# Side-chain replacements in a minibinder against a Brevibacterium UPF0102 protein

The surface that the binder covers on its target, the Brevibacterium UPF0102 protein HMPREF0183_1743, consists of a helix bearing hydrophobic residues and arginines, an aromatic-rich loop after it, and a separate loop with two adjacent arginines. The 93-residue minibinder meets it with helices 1 and 3 and loop residues between them. All structures and outcomes here are predictions from a model, and none has been checked by experiment.

Target sequence: MKRNQTLGALGEQFATDHLKGLGWHILDRNWRCRRGEIDIIARDGTSVVFVEVKTRNTVRAGHPLEHVSYFKMRTLRGLAIAWLSAQPEWVPEFRVDVIGIVWNSGQPVLTHVRNAQ

Starting binder: DPELERRIAAAEDEARGFVARNLREFPPPESPEDVEDLPPPENWSRMTPEERREFAEELREDYAEIREILIDYARRSFLSRVAALREEFRRAA

Here is the predicted structure of the unmutated complex.
Amino acid sequence: MKRNQTLGALGEQFATDHLKGLGWHILDRNWRCRRGEIDIIARDGTSVVFVEVKTRNTVRAGHPLEHVSYFKMRTLRGLAIAWLSAQPEWVPEFRVDVIGIVWNSGQPVLTHVRNAQ
Amino acid sequence: DPELERRIAAAEDEARGFVARNLREFPPPESPEDVEDLPPPENWSRMTPEERREFAEELREDYAEIREILIDYARRSFLSRVAALREEFRRAA
């Protein structure tokens, strides 16, 4: 673990490595515009996938992804459309995924929710 | 050229479907209070009536902006695909 990395940055890197291990191609990371930020943008075959990464150091009574709000998802979808509109190529399929990571005893536990609603 | 026309019509239908499907993710912004199935935002209970009205206006403005971006993106992409189809048919015997 390198100095000066936050838990969020470590989780994001862990999620990135996970996606690469699935054979996905990373297109952008920490992409920002006026509307906000997207953690990871990747290609899974013909689909572009916008990925939100949530990292916690504890699991209290439930899954880290238990409380992904409607308005957070709405924001992510708006950001996805903004990113797509800046691309030169037509993207016929896109989705939003959420990755939850629990990092509390040295070995992170990753849960990947595809097409989060 | 009936095959080219069919291909262009299919591309147009795909572009329209793309816009319609993605706009359904951004419900019309009359008021969050008027959409009883939507979960409230995290701080809803702490918002004044004025803050709730401002939030509803922000959702309406956000929807309008997203709609403009989405339509423009789909239109540009449709035109690009039509150009590619016309070139493809020009090159084919």

Each trial modifies the best design so far, called the incumbent, and is compared with it.

## 1. E65Q

E65Q, in binder helix 3, ranks far worse than the starting design. The glutamate forms salt bridges with target R34 and R35, whereas the neutral amide leaves the model unable to place the binder reliably. Without a pose, the cause remains uncertain.

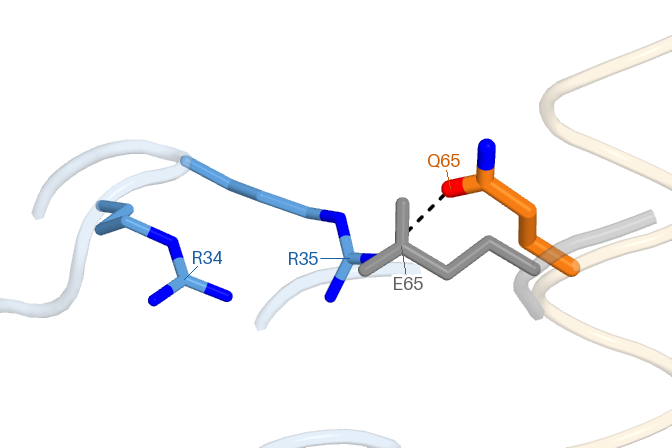
E65Q beside target R34 and R35, with the old side chain gray, the new one orange and target residues blue. Dashes in these pictures mark polar contacts in a single prediction; the text counts only contacts that most of the models share.

## 2. L38V and Y73L

Together, L38V and Y73L are predicted to be very harmful. Binder loop residue L38 rests against target Y70, while Y73 in helix 3 contacts target L84, S85 and W90 and hydrogen-bonds to the V91 backbone. No dependable complex emerges. Both side chains shrink and leucine lacks the hydroxyl, but either replacement could be responsible.

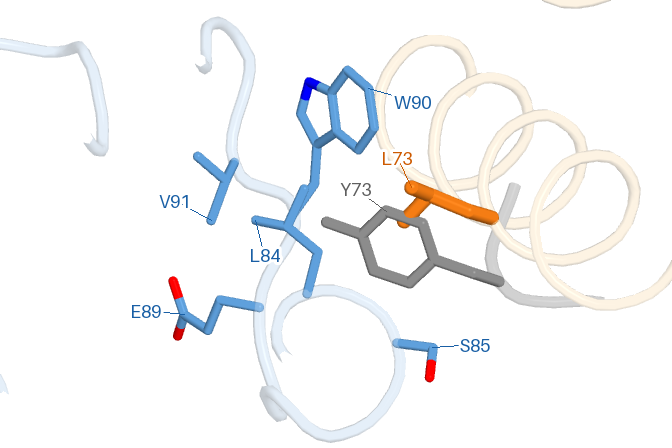
Y73L with target L84, S85, E89, W90 and V91.

## 3. L59D

The calculation disfavors L59D. In helix 3, the leucine lies against target F71 and R74; aspartate keeps the F71 contact and forms a salt bridge with R74. Several contacts appear elsewhere, though binder I66 loses target R35. Placing a charge against an aromatic ring may cost more than the salt bridge returns.

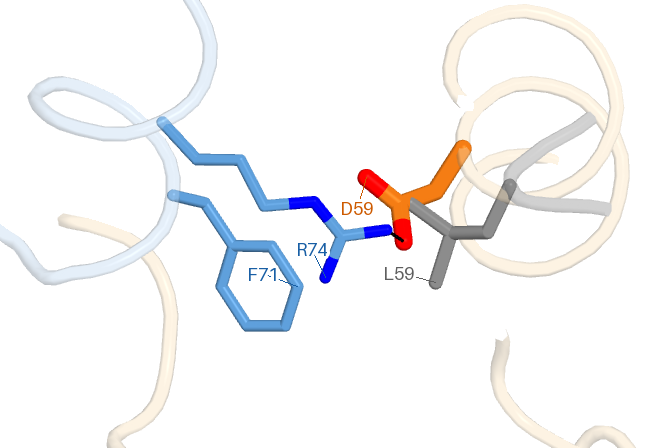
L59D with target F71 and R74.

## 4. D62S and I69M

The helix 3 pair D62S and I69M ranks worse. Serine gives up the salt bridge to target R35, while methionine keeps target I81 and adds A82. Among other shifts, binder E65 loses its bridge to target R34. Weaker pairing with the arginine loop is a plausible cause, although neither replacement is isolated.

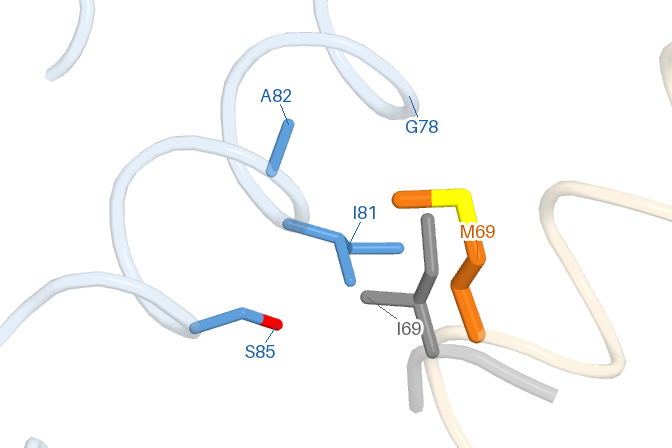
I69M with target G78, I81, A82 and S85.

## 5. L59V and R76K

With L59V and R76K in helix 3, the design is much less likely to bind, by the model. In the incumbent, L59 touches target F71 and R74, and R76 hydrogen-bonds to the backbone of target S85. The variant has no trustworthy pose. Shorter reach at either position might be to blame.

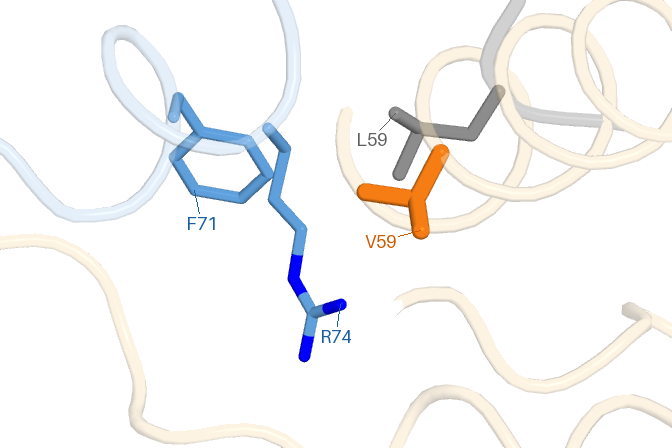
L59V with target F71 and R74.

## 6. E25L

E25L, in helix 1, is predicted to be helpful and enters the incumbent. The salt bridge to target R77 disappears, but leucine still lies against that arginine, whose aliphatic stem can suit a nonpolar neighbor. Binder E14 gains packing and a hydrogen bond with target W90, and binder Y73 bonds to the target E89 backbone. The benefit may come partly from these distant adjustments.

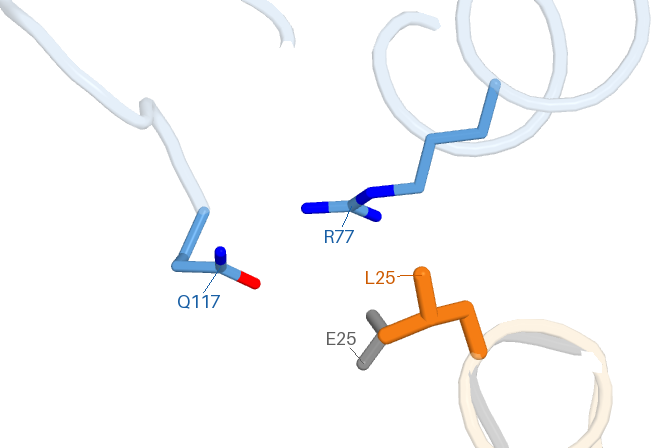
E25L with target R77 and Q117.

## 7. I66T

I66T ranks about level with the incumbent and is not kept. This helix 3 isoleucine contacts target R35 and G78; threonine instead hydrogen-bonds to R35 and touches I81. A compact, uncharged, branched side chain apparently fits either way.

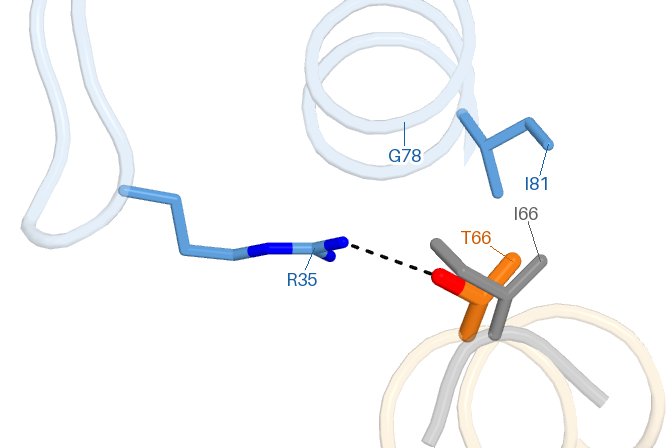
I66T with target R35, G78 and I81.

## 8. I66E

At the same position, I66E is strongly disfavored by the calculation. Glutamate stays against target G78 and forms salt bridges with R35 and R74. However, binder L25 loses target R77, and binder F26 exchanges target G78 and I81 for Y70. The new charge pairs seem to come at the expense of neighboring packing.

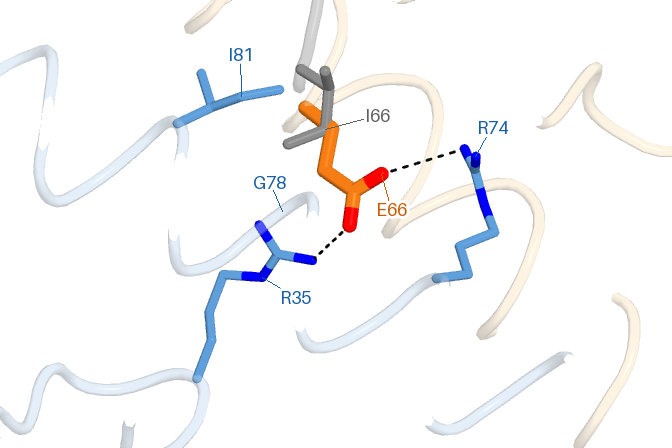
I66E with target R35, R74, G78 and I81.

## 9. P27W and I66Y

Combining P27W with I66Y gives a design that ranks far worse. The backbone of binder loop residue P27 hydrogen-bonds to target R74, whereas tryptophan only grazes target Y70. Binder Y66 retains target R35 and G78 and adds a hydrogen bond to R35, but binder L38 loses target F71. Added bulk or lost proline rigidity may disturb the loop; the trial cannot separate them.

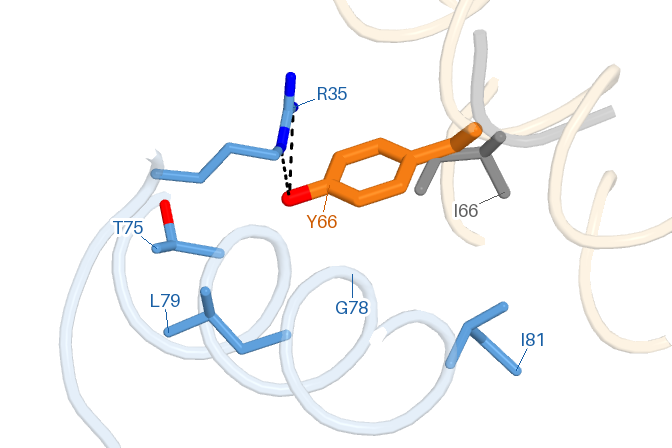
I66Y with target R35, T75, G78, L79 and I81.

## 10. F18M and R21Y

F18M and R21Y, both in helix 1, are jointly predicted to be very harmful. Binder F18 sits among target W90, P92 and F94, and binder R21 hydrogen-bonds to that proline's backbone. The model finds no convincing arrangement for the variant, perhaps because it lacks the ring packing, the hydrogen bond or both.

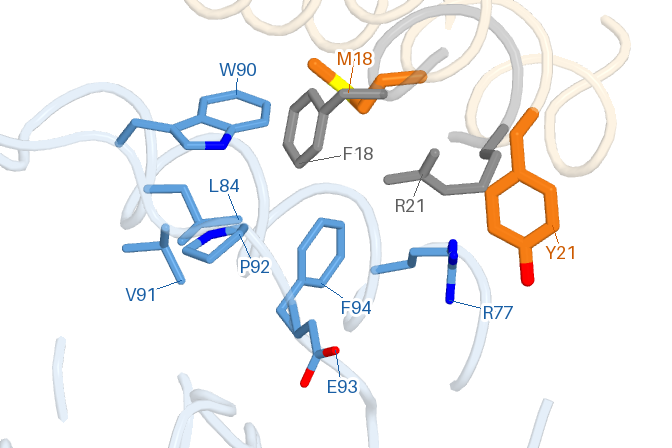
F18M and R21Y with target residues including W90, P92 and F94.

## 11. I69L and S77G

I69L with S77G ranks better, and both helix 3 replacements are carried forward. Binder I69 contacts target I81 and binder S77 contacts target W90, while their successors only brush the target. Binder L25 gains packing and a backbone hydrogen bond with target R74, which binder P27 and L59 release. The binder may settle differently, but the local contacts do not explain the gain.

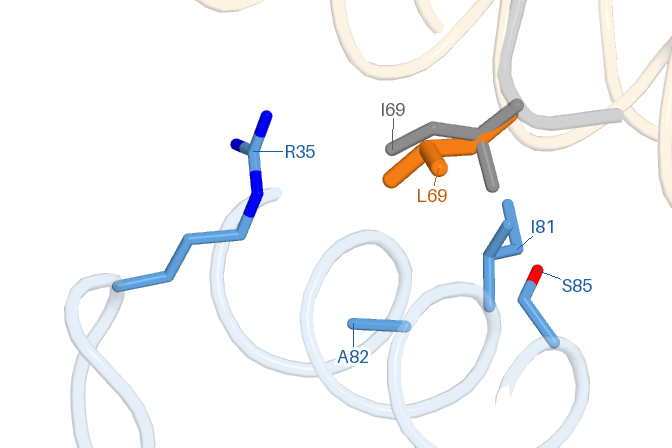
I69L with target R35, I81, A82 and S85.

## 12. L70I

The calculation favors L70I, which joins the incumbent. Both isomers touch target I81 from helix 3. That target residue now meets binder F18 in place of F26, and binder Y73 gains a hydrogen bond to the target E89 backbone. Branching closer to the backbone may refine the surrounding hydrophobic fit.

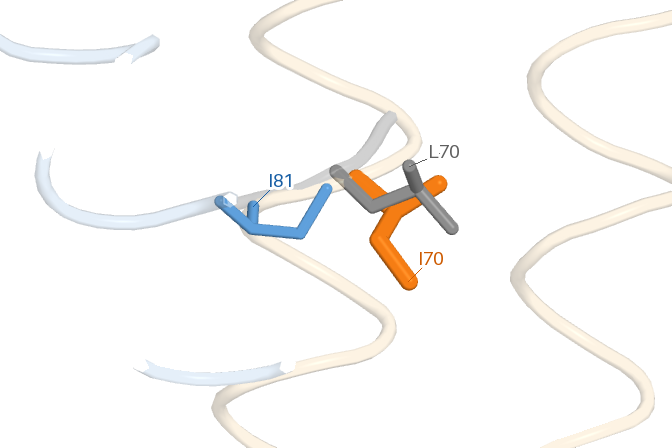
L70I with target I81.

## 13. L25E

The reversion L25E is predicted to be harmless, and the incumbent keeps leucine. Glutamate preserves the contacts with target R74 and R77 and adds a salt bridge to R74, while binder N22 gains a hydrogen bond to target R77. Leucine's earlier advantage thus appears to depend on the rest of the design.

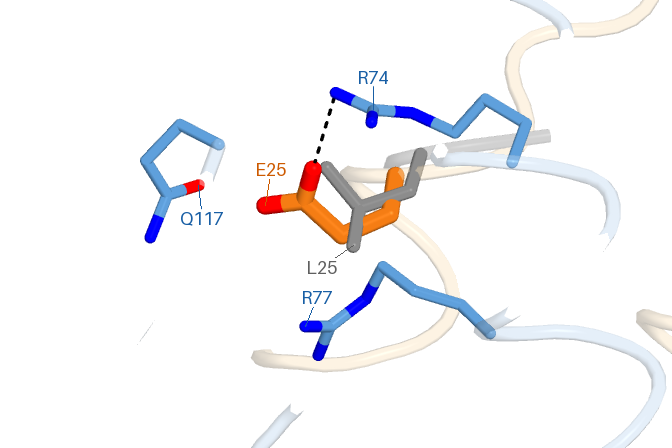
L25E with target R74, R77 and Q117.

## 14. L69I

Reverting with L69I leaves the ranking about the same, so leucine stays. The contact moves from target A82 to I81. This hints that S77G matters in trial 11, although it is never tried alone and the background has since changed.

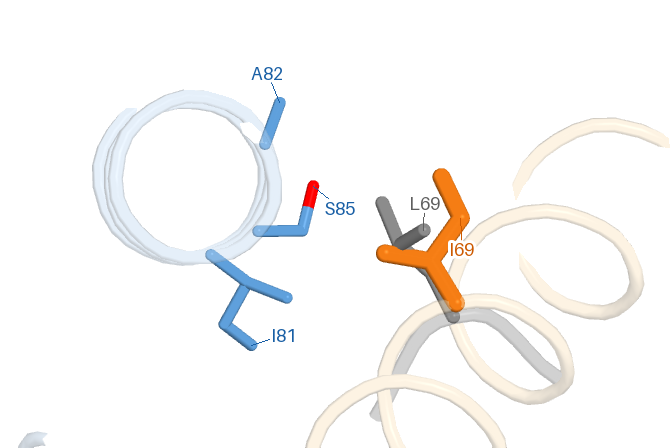
L69I with target I81, A82 and S85.

## 15. E65Y

By the model, E65Y is about as likely to bind as the incumbent, and it is not adopted. Salt bridges to target R34 and R35 give way to tyrosine lying against R35. A negative charge is evidently dispensable here in this background.

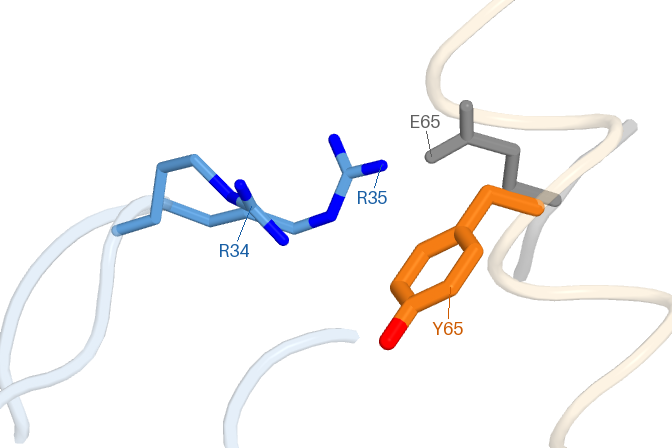
E65Y with target R34 and R35.

## 16. L59M

L59M is neither favored nor disfavored, leaving the incumbent unchanged. Methionine contacts target F71 as leucine does, consistent with a preference for a nonpolar side chain of sufficient reach.

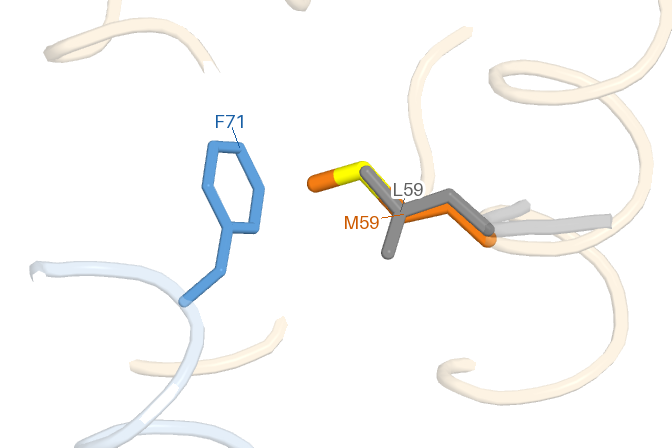
L59M with target F71.

## 17. E14S and P39A

The pair E14S and P39A is predicted to be harmful. In helix 1, E14 hydrogen-bonds to target W90 and contacts P92, both of which serine scarcely reaches. In the binder loop, alanine keeps proline's contact with target Y70. The lost hydrogen bond or a more flexible loop could each contribute.

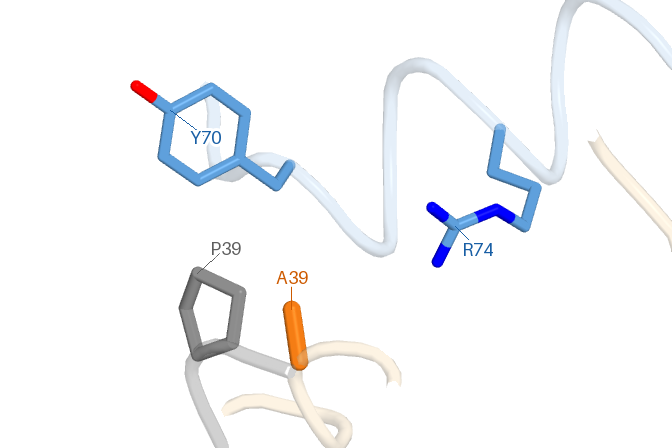
P39A with target Y70 and R74.

## 18. E65D

E65D ranks about the same and is not retained. The shorter aspartate loses the bridges to target R34 and R35 and only skims R35. Those bridges again look optional, which leaves the result of E65Q in the starting design unexplained.

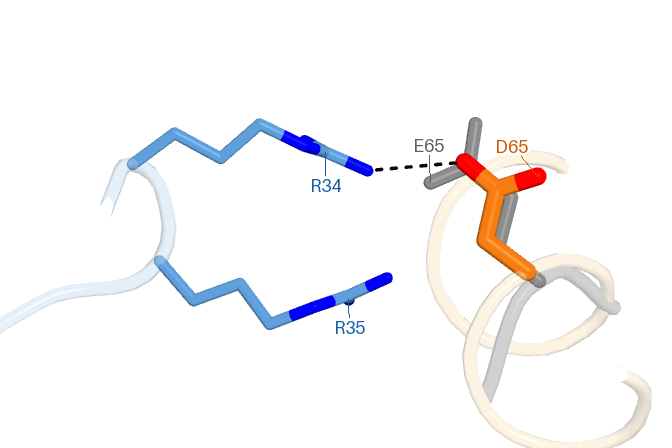
E65D with target R34 and R35.

## The resulting design

The best design carries E25L, I69L, L70I and S77G. It ranks far better than the start, and its interface is predicted with confidence.

Final binder: DPELERRIAAAEDEARGFVARNLRLFPPPESPEDVEDLPPPENWSRMTPEERREFAEELREDYAEIRELIIDYARRGFLSRVAALREEFRRAA

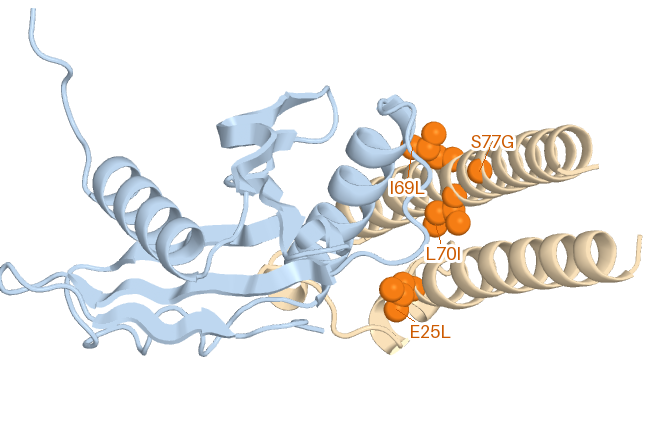
The final complex, with the target pale blue, the binder pale orange and side chains that differ from the start as orange spheres.

## What the target wants from a binder

The predictions favor nonpolar coverage of the target helix. Binder L38, P39, P41, F55 and L59 cover target Y70 and F71, with leucine or methionine serving at 59. Binder F26 and I66 cover target G78, and position 66 accepts compact, uncharged isoleucine or threonine. Near target I81, isoleucine is preferred to leucine at binder position 70, while either serves at 69.

At the target's W90 loop, the favored designs keep aromatic binder residues F18 and Y73 and hydrogen bonds from E14, R21 and R76, though the evidence for each comes from paired replacements. The same caution applies to glycine at binder position 77 and to D62, which pairs with target R35.

Salt bridges alone are a poor guide. In the final background, binder position 25 accepts leucine or glutamate, and 65 accepts glutamate, aspartate or tyrosine, although glutamine there is strongly disfavored in the starting design. The predictions argue against acids at binder positions 59 and 66, where keeping the packing appears to matter more than pairing with the target's arginines.